The target is the small subunit of acetolactate synthase II, an enzyme of branched-chain amino acid synthesis. Its binding site comprises the edge of a β-sheet and a neighbouring helix.

Target sequence: MKHSLTIALKNQSIAVERFLRVVRHRGFDLTHFQLNIDDGQYHVTMTVDSDKPIHLLTSQLNKLVDVKAITLQNLQQQAV

Starting minibinder, 85 residues: HNKNFKGKSAILTLTRSKDNRIIRIKGTVDGEIILRARYDTKTRILRIYENGKLAKEEKIKPMPDSKPTELAFLKALKRFLKLIQ

Predicted starting complex, target first:
Amino acid sequence: MKHSLTIALKNQSIAVERFLRVVRHRGFDLTHFQLNIDDGQYHVTMTVDSDKPIHLLTSQLNKLVDVKAITLQNLQQQAV
Amino acid sequence: HNKNFKGKSAILTLTRSKDNRIIRIKGTVDGEIILRARYDTKTRILRIYENGKLAKEEKIKPMPDSKPTELAFLKALKRFLKLIQ
């Protein structure tokens, strides 16, 4: 099942690398990724695919000191 | 040093080809492409171009606890972040 996330990170390049290592180690397949850096502000949008519950990923990402906020684009829109 | 990035917009994007064989990575600053990378999942060859020139070509080894696609992306990401510093 695919999930889309929006993440605000601290404005350090190492924060992005740590973030991606967590995604990789949790067995979520990255199907789309975009990093936007505007005036030193780091924002990620990504789509991951896994049979595992998404909260396993989001709970680990929220523990990172580098992560300022996570928004889960919810899975279902109304028409589903 | 990092003062040249102030007021600029940097974007790094990863997409997959329709057949999921090719991973394409594009890095831009203020709309100008400064990095392209292509990872072929069948051959496991990663090519990274910086400012239009081939900067890295590498066959990515499979690792038991690591997926080659994510490693290829991390290598391209690291180079992109260095370019914008």
């Amino acid at each position: 099942m695919k999930h889309s996330l929006t993440i605000a990170l601290k404005n350090q390049s190492i924060a992005v690398e740590r973030f991606l290592r967590v995604v990789r180690h949790r067995g979520f397949d990255l199907t789309h990724f975009q990093l936007n850096i505007d005036d030193g502000q780091y924002h990620v949008t990504m789509t991951v695919d896994s049979d595992k519950p998404i909260h396993l990923l989001t709970s680990q990402l929220n523990k990172l000191v580098d992560v300022k906020a996570i928004t889960l684009q919810n899975l279902q829109q109304q028409a589903v | 040093h990092n003062k040249n990035f102030k007021g600029k917009s940097a974007i790094l994007t990863l997409t997959r080809s329709k057949d999921n064989r090719i991973i394409r990575i594009k890095g831009t600053v203020d709309g100008e492409i400064i990095l392209r990378a292509r990872y072929d999942t069948k051959t496991r060859i990663l090519r990274i171009y910086e400012n239009g020139k081939l900067a890295k070509e590498e066959k990515i080894k499979p690792m038991p606890d690591s997926k080659p696609t994510e490693l290829a992306f991390l290598k391209a990401l690291k180079r992109f972040l260095k370019l914008i510093q």

Everything said here about structures and binding comes from computed predictions, not from measurement.

At the start, the binder's first strand pairs with the target's sheet, binder Ala10, Leu12 and Leu14 forming backbone hydrogen bonds with target Ile37, Leu35 and Phe33. A binder helix lies against the target's helix. Each candidate makes substitutions in the best binder so far, the parent, and is compared with it.

Does Leu14Trp reduce how well the binder holds onto the target?

Result: Yes, the predicted hold is reduced, and Leu14 stays. Tryptophan keeps this strand position's backbone bond and packing with target Phe33 and also reaches target Leu30, while binder Leu81 loses contact with target Ser13. The large ring may fit only at the expense of packing elsewhere.

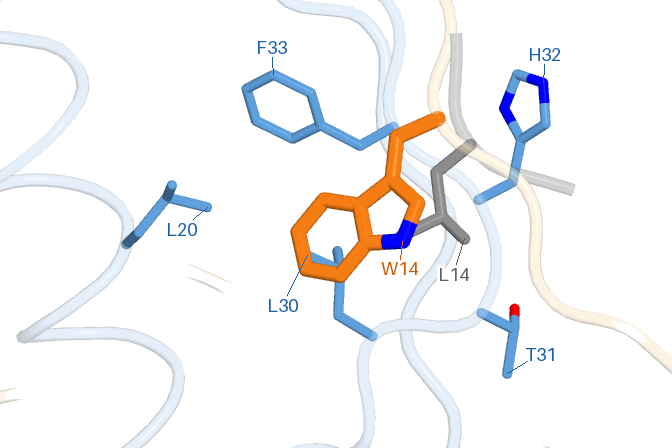
Leu14Trp near target Leu30 and Phe33, with the old side chain gray, the new one orange and target residues blue. Dashes in these pictures mark polar contacts in a single prediction; the discussion ignores those that don't recur across predictions.

Does the binder bind the target better with Ser9Ile?

Result: No, predicted binding is about the same, and the parent stands. This loop residue trades a hydrogen bond to target Asp38 for packing against it. The backbone bond between binder Lys8 and target Asp39 also disappears, apparently at little cost.

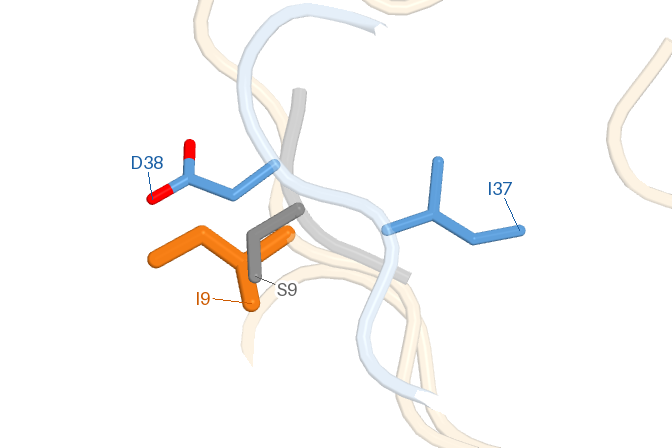
Ser9Ile beside target Ile37 and Asp38.

What does Arg16Glu do to binding?

Result: It weakens predicted binding and is dropped. Arginine, on the pairing strand, hydrogen-bonds to the backbone of target Leu30 and rests against target Thr31. Glutamate only grazes Thr31, and binder Phe73 loses contact with Leu30. The lost packing, or a negative charge brought near target Asp29, could be responsible.

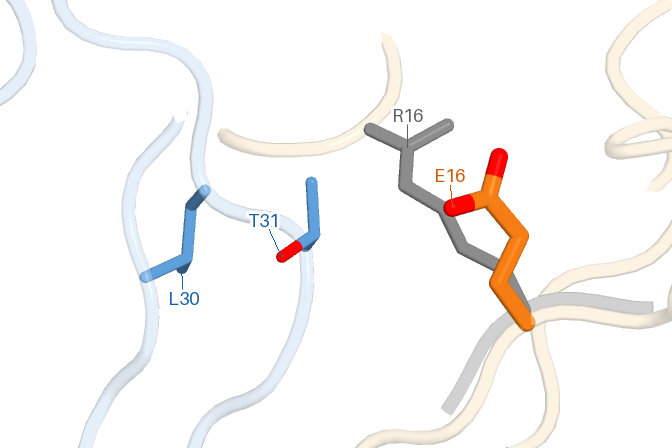
Arg16Glu beside target Leu30 and Thr31.

Will Phe73Arg let the binder engage the target more strongly?

Result: No, far less strongly in the prediction, so Phe73 stays. From the binder's helix, phenylalanine nestles against target Leu20, Leu30 and Phe33, whereas arginine merely brushes Leu30. This hydrophobic patch probably has little to offer a charged group that prefers water.

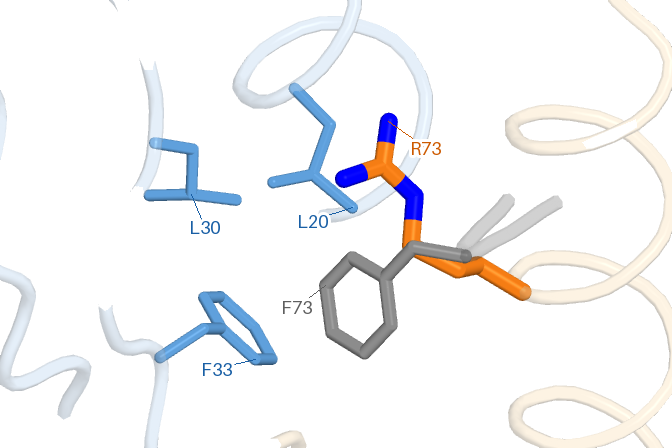
Phe73Arg with target Leu20, Leu30 and Phe33.

Does Leu14Ile/Leu81Met loosen the binder's hold?

Result: Yes, the modelled hold is reduced, and neither substitution is kept. Ile14 retains the bond and packing with target Phe33, and Met81, on the binder's helix, adds target Ile37 and Tyr42 to its contact with Ser13. However, binder Ala10 no longer packs against target Ile37, nor binder Phe73 against target Leu30. Either substitution could be the cause.

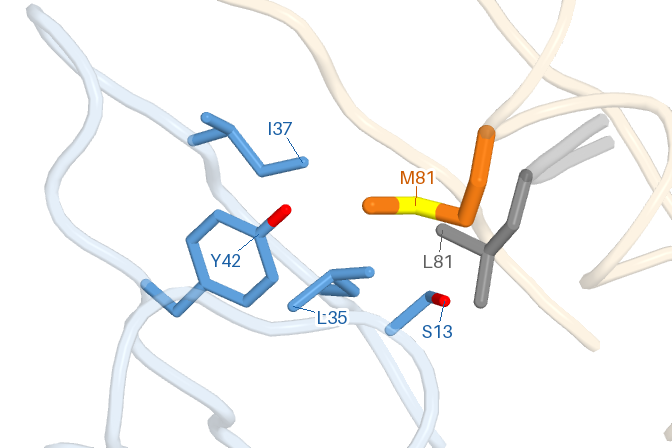
Leu81Met with target Ser13, Ile37 and Tyr42.

Does the binder bind better with Glu58Lys/Leu71Ala?

Result: No, computed binding is about the same, and the parent stands. Neither position 58, on the binder's fifth strand, nor 71, on its helix, touches the target consistently before or after, which may explain the indifference.

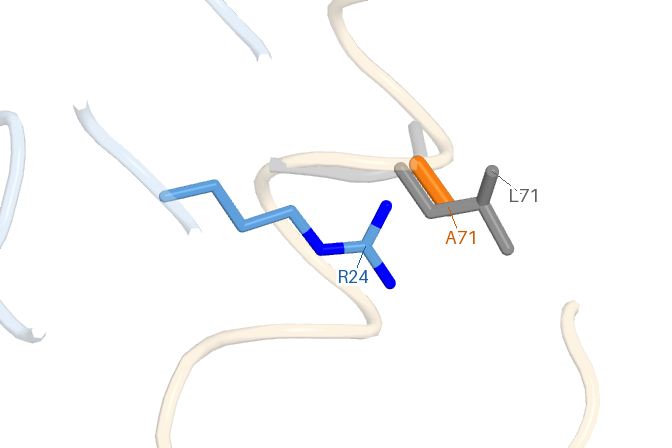
Leu71Ala with target Arg24.

What does Ser9Tyr do to binding?

Result: Nothing notable; predicted binding holds steady, and Ser9 stays. Like isoleucine, tyrosine leans on target Asp38 in place of serine's hydrogen bond. This loop position seems to tolerate quite different side chains.

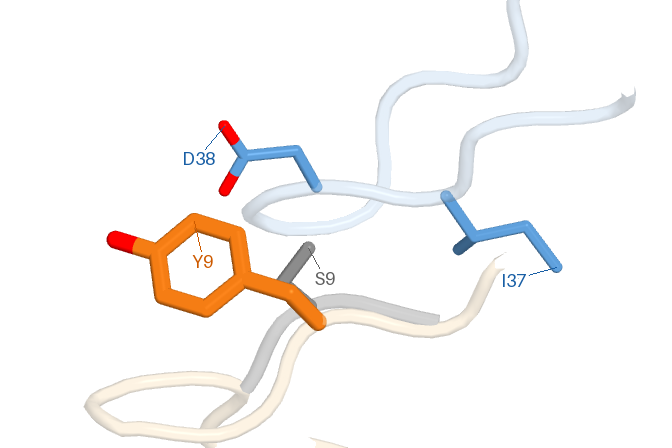
Ser9Tyr beside target Ile37 and Asp38.

Will Ala10Trp/Leu12Tyr let the binder engage more strongly?

Result: No, less strongly in the model, and the pair is dropped. Tyr12 keeps the backbone bond to target Leu35. Trp10 spreads across target Leu35, Asn36, Ile37 and Tyr42 but loses its backbone bond to Ile37, and the binder's helix gives up contacts with target Arg24 and Leu30. Added bulk may not repay disrupted strand pairing, though neither substitution is tested alone.

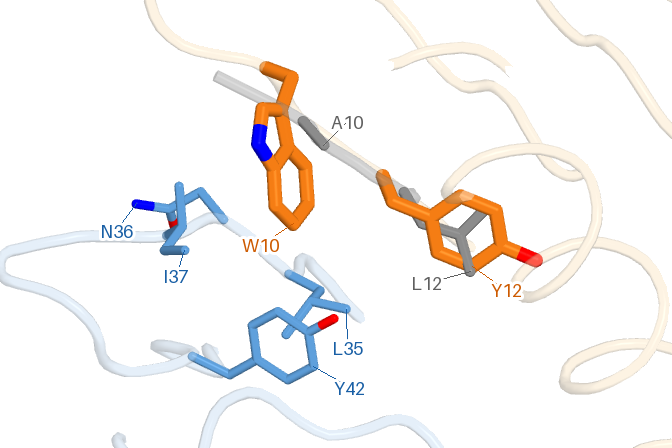
Ala10Trp/Leu12Tyr with target Leu35, Asn36, Ile37 and Tyr42.

Does Arg16Phe reduce the binder's hold?

Result: No, the predicted hold is essentially unaffected, and Arg16 stays. Phenylalanine loses the hydrogen bond to target Leu30 but still lies against target Thr31, while binder Thr13 gains a hydrogen bond to target Gln34. Arginine's bond thus looks replaceable, and glutamate's problem is more likely its charge or poor packing.

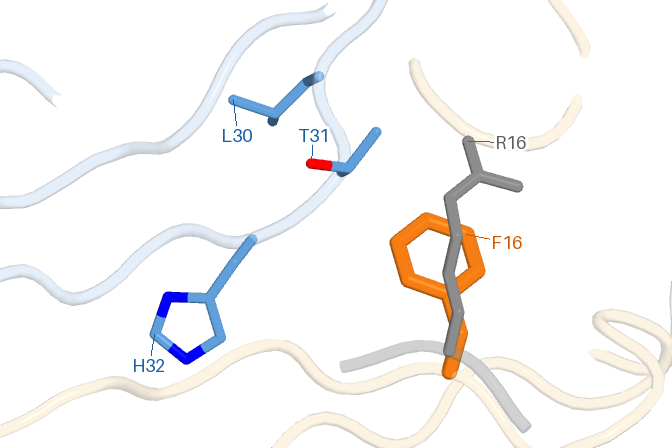
Arg16Phe with target Leu30, Thr31 and His32.

Does the binder bind better with Thr13Tyr?

Result: No, predicted binding is worse, so Thr13 stays. Threonine only skims target His32, Phe33 and Gln34, whereas tyrosine settles against Gln34. The bond from binder Lys8 is lost, but that also happens in neutral candidates, so the contacts do not explain this result.

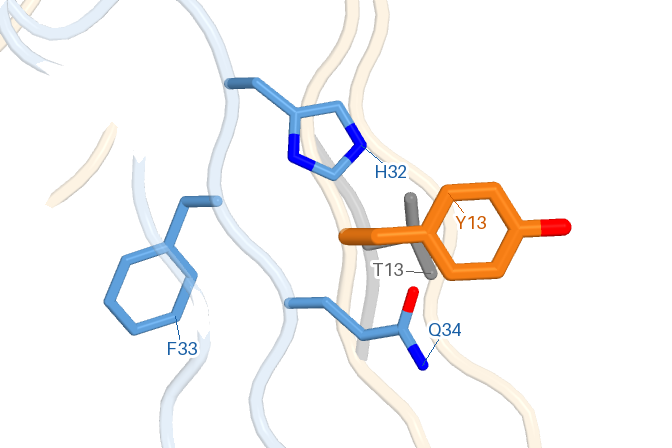
Thr13Tyr with target His32, Phe33 and Gln34.

What does Ala10Lys/Arg36Glu do to binding?

Result: It strengthens predicted binding, and this candidate becomes the parent. Lys10 keeps the backbone bond to target Ile37 without alanine's packing, and position 36, on the binder's third strand, has no lasting target contact in either form. Binder Thr13, Glu70 and Phe73 gain contacts with target His32, Leu20 and Val16 respectively, while those with target Ser13, Leu30 and Asp39 made by binder Leu81, Phe73 and Lys8 lapse. Lysine may suit the target's acidic Asp38 and Asp39, but no salt bridge appears, and neither substitution can be credited alone.

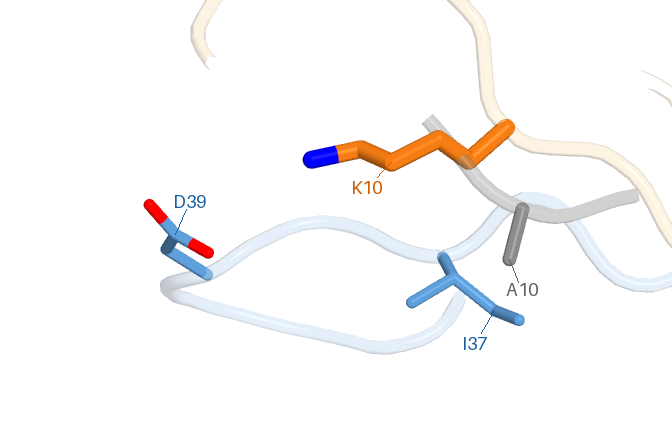
Ala10Lys with target Ile37 and Asp39.

Will Asp65Trp let the binder engage more strongly?

Result: Yes, more strongly in the prediction, and Trp65 joins the parent. In this binder loop, aspartate's backbone hydrogen-bonds to target Arg24, whereas tryptophan just grazes target Asp29. Binder Ser66 now meets target Arg24, and binder Leu74 meets target Leu20. The benefit may therefore be indirect, through a better-seated helix or the removal of a negative charge near Asp29.

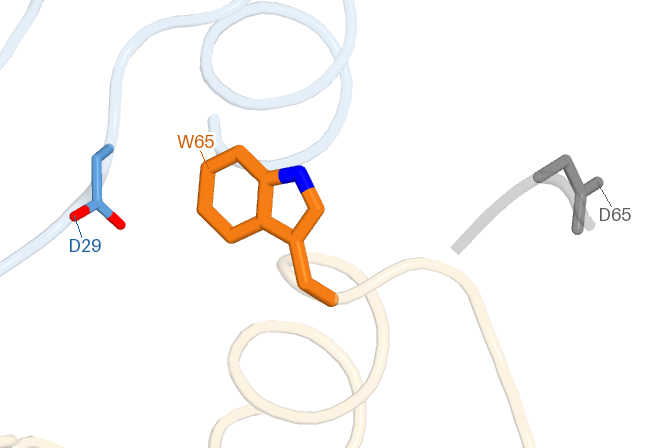
Asp65Trp near target Asp29, with the old binder laid onto the new pose.

Does Glu57Val/Trp65Leu reduce the binder's hold?

Result: No, the computed hold is about unchanged, and the parent stands. Strand position 57 stays clear of the target. Leu65 rests against target Arg24, while binder Ser66 loses that contact and binder Phe73 loses target Val16. Tryptophan itself seems dispensable, which fits the idea that removing aspartate is what matters.

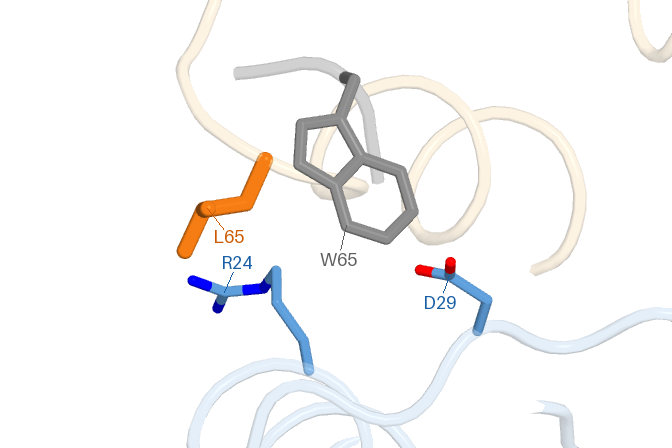
Trp65Leu with target Arg24 and Asp29.

Does the binder bind better with Arg24Lys/Pro62Lys?

Result: No, modelled binding is about the same, and neither is kept. This Arg24 is the binder's own, on its second strand. Neither it nor loop position 62 makes a persistent target contact before or after.

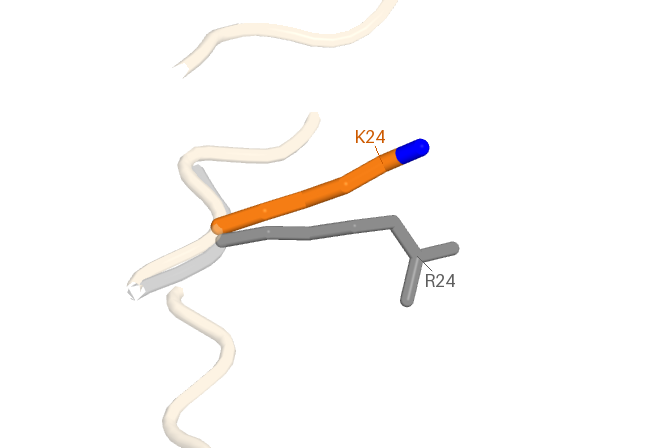
The binder's Arg24Lys, with no target residue near enough to draw.

What does Lys10Tyr/Leu14Ser do to binding?

Result: It greatly weakens predicted binding and is discarded. The binder adopts a different pose, with the backbone partner of position 10 moving from target Ile37 to Leu35, and that of position 14 from target Phe33 to Thr31. Tyr10 also packs against Leu35, and the Ser14 side chain bonds to Thr31's backbone. The strand has slipped by two residues, suggesting that one or both side chains help set its register.

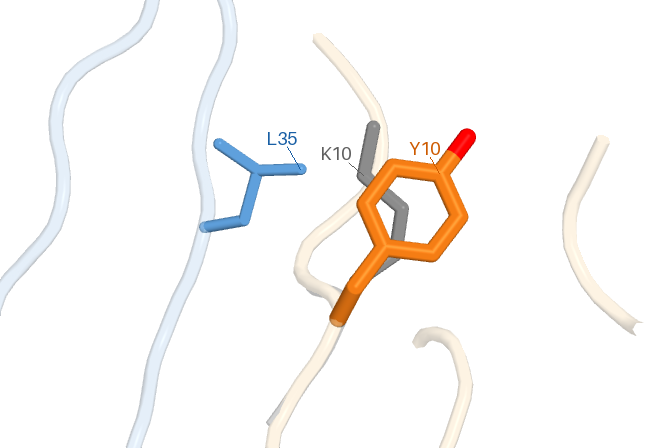
Lys10Tyr near target Leu35, with the old binder laid onto the new pose.

Will Asn2His let the binder engage more strongly?

Result: No, about as strongly in the prediction, so Asn2 stays. In this loop near the binder's amino terminus, neither side chain keeps in touch with the target.

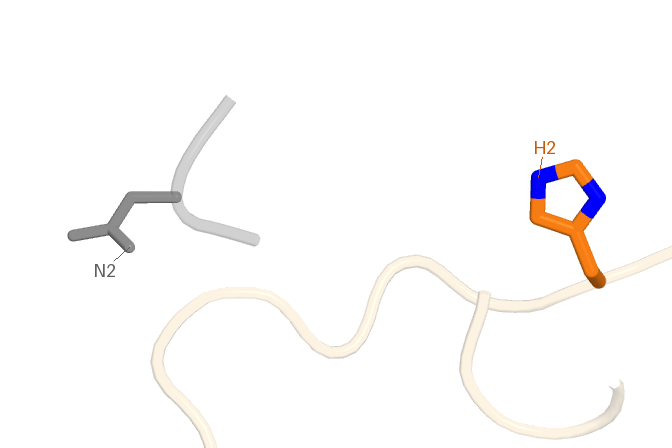
Asn2His, with the old binder laid onto the new pose and no target residue near enough to draw.

Does Thr13Asn/Leu14Ile reduce the binder's hold?

Result: Yes, the predicted hold is greatly reduced, and the parent stands. Position 13 shifts its packing from target His32 to Gln34, while Ile14 keeps the backbone bond to target Phe33 and packs against it. Binder Leu81 regains target Ser13, but binder Ile11, Ser66 and Glu70 lose target Asn36, Arg24 and Leu20 respectively. Asparagine favors strands less than threonine does, and isoleucine branches closer to the backbone than leucine, so either might unsettle the fit.

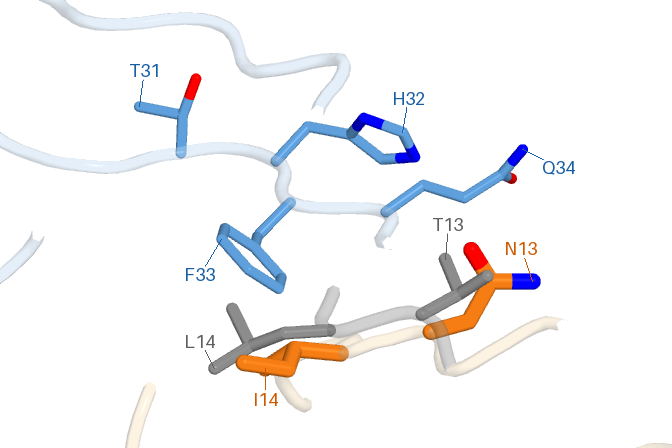
Thr13Asn/Leu14Ile with target His32, Phe33 and Gln34.

The best design overall carries Ala10Lys/Arg36Glu/Asp65Trp. It is predicted to bind far better than the start, with a confidently modelled interface.

Final sequence: HNKNFKGKSKILTLTRSKDNRIIRIKGTVDGEIILEARYDTKTRILRIYENGKLAKEEKIKPMPWSKPTELAFLKALKRFLKLIQ

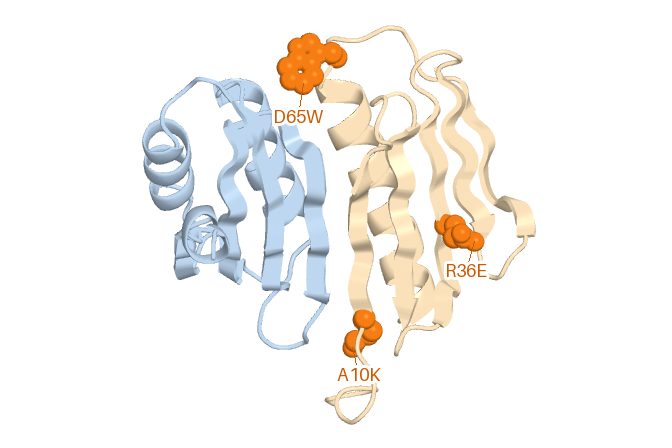
The final complex, with the target pale blue, the binder pale orange and the side chains of Ala10Lys/Arg36Glu/Asp65Trp as orange spheres.

The predictions favor a binder strand held in register, with positions 10, 12 and 14 bonded through their backbones to target Ile37, Leu35 and Phe33. The preferred side chains are Lys10, tested only alongside Glu36, followed by Ile11, Leu12, Thr13 and Leu14. Position 16 accepts arginine or phenylalanine, both able to lie against target Thr31.

They also favor a hydrophobic helix face. Binder Phe73, Leu74 and Leu77 together cover target Val16, Leu20, Phe33 and Leu35, while binder Phe80, Leu81 and Ile84 gather around target Ile37. Binder Glu70 forms a salt bridge with target Arg24, and nearby loop position 65 does better with a hydrophobic residue than with aspartate.

The predictions discourage arginine at binder position 73, glutamate at 16, bulky aromatics at 13 or 14, and combinations that break or shift the strand pairing. Every candidate that replaces Leu14 fares worse, and a larger side chain that touches more of the target does not by itself improve predicted binding.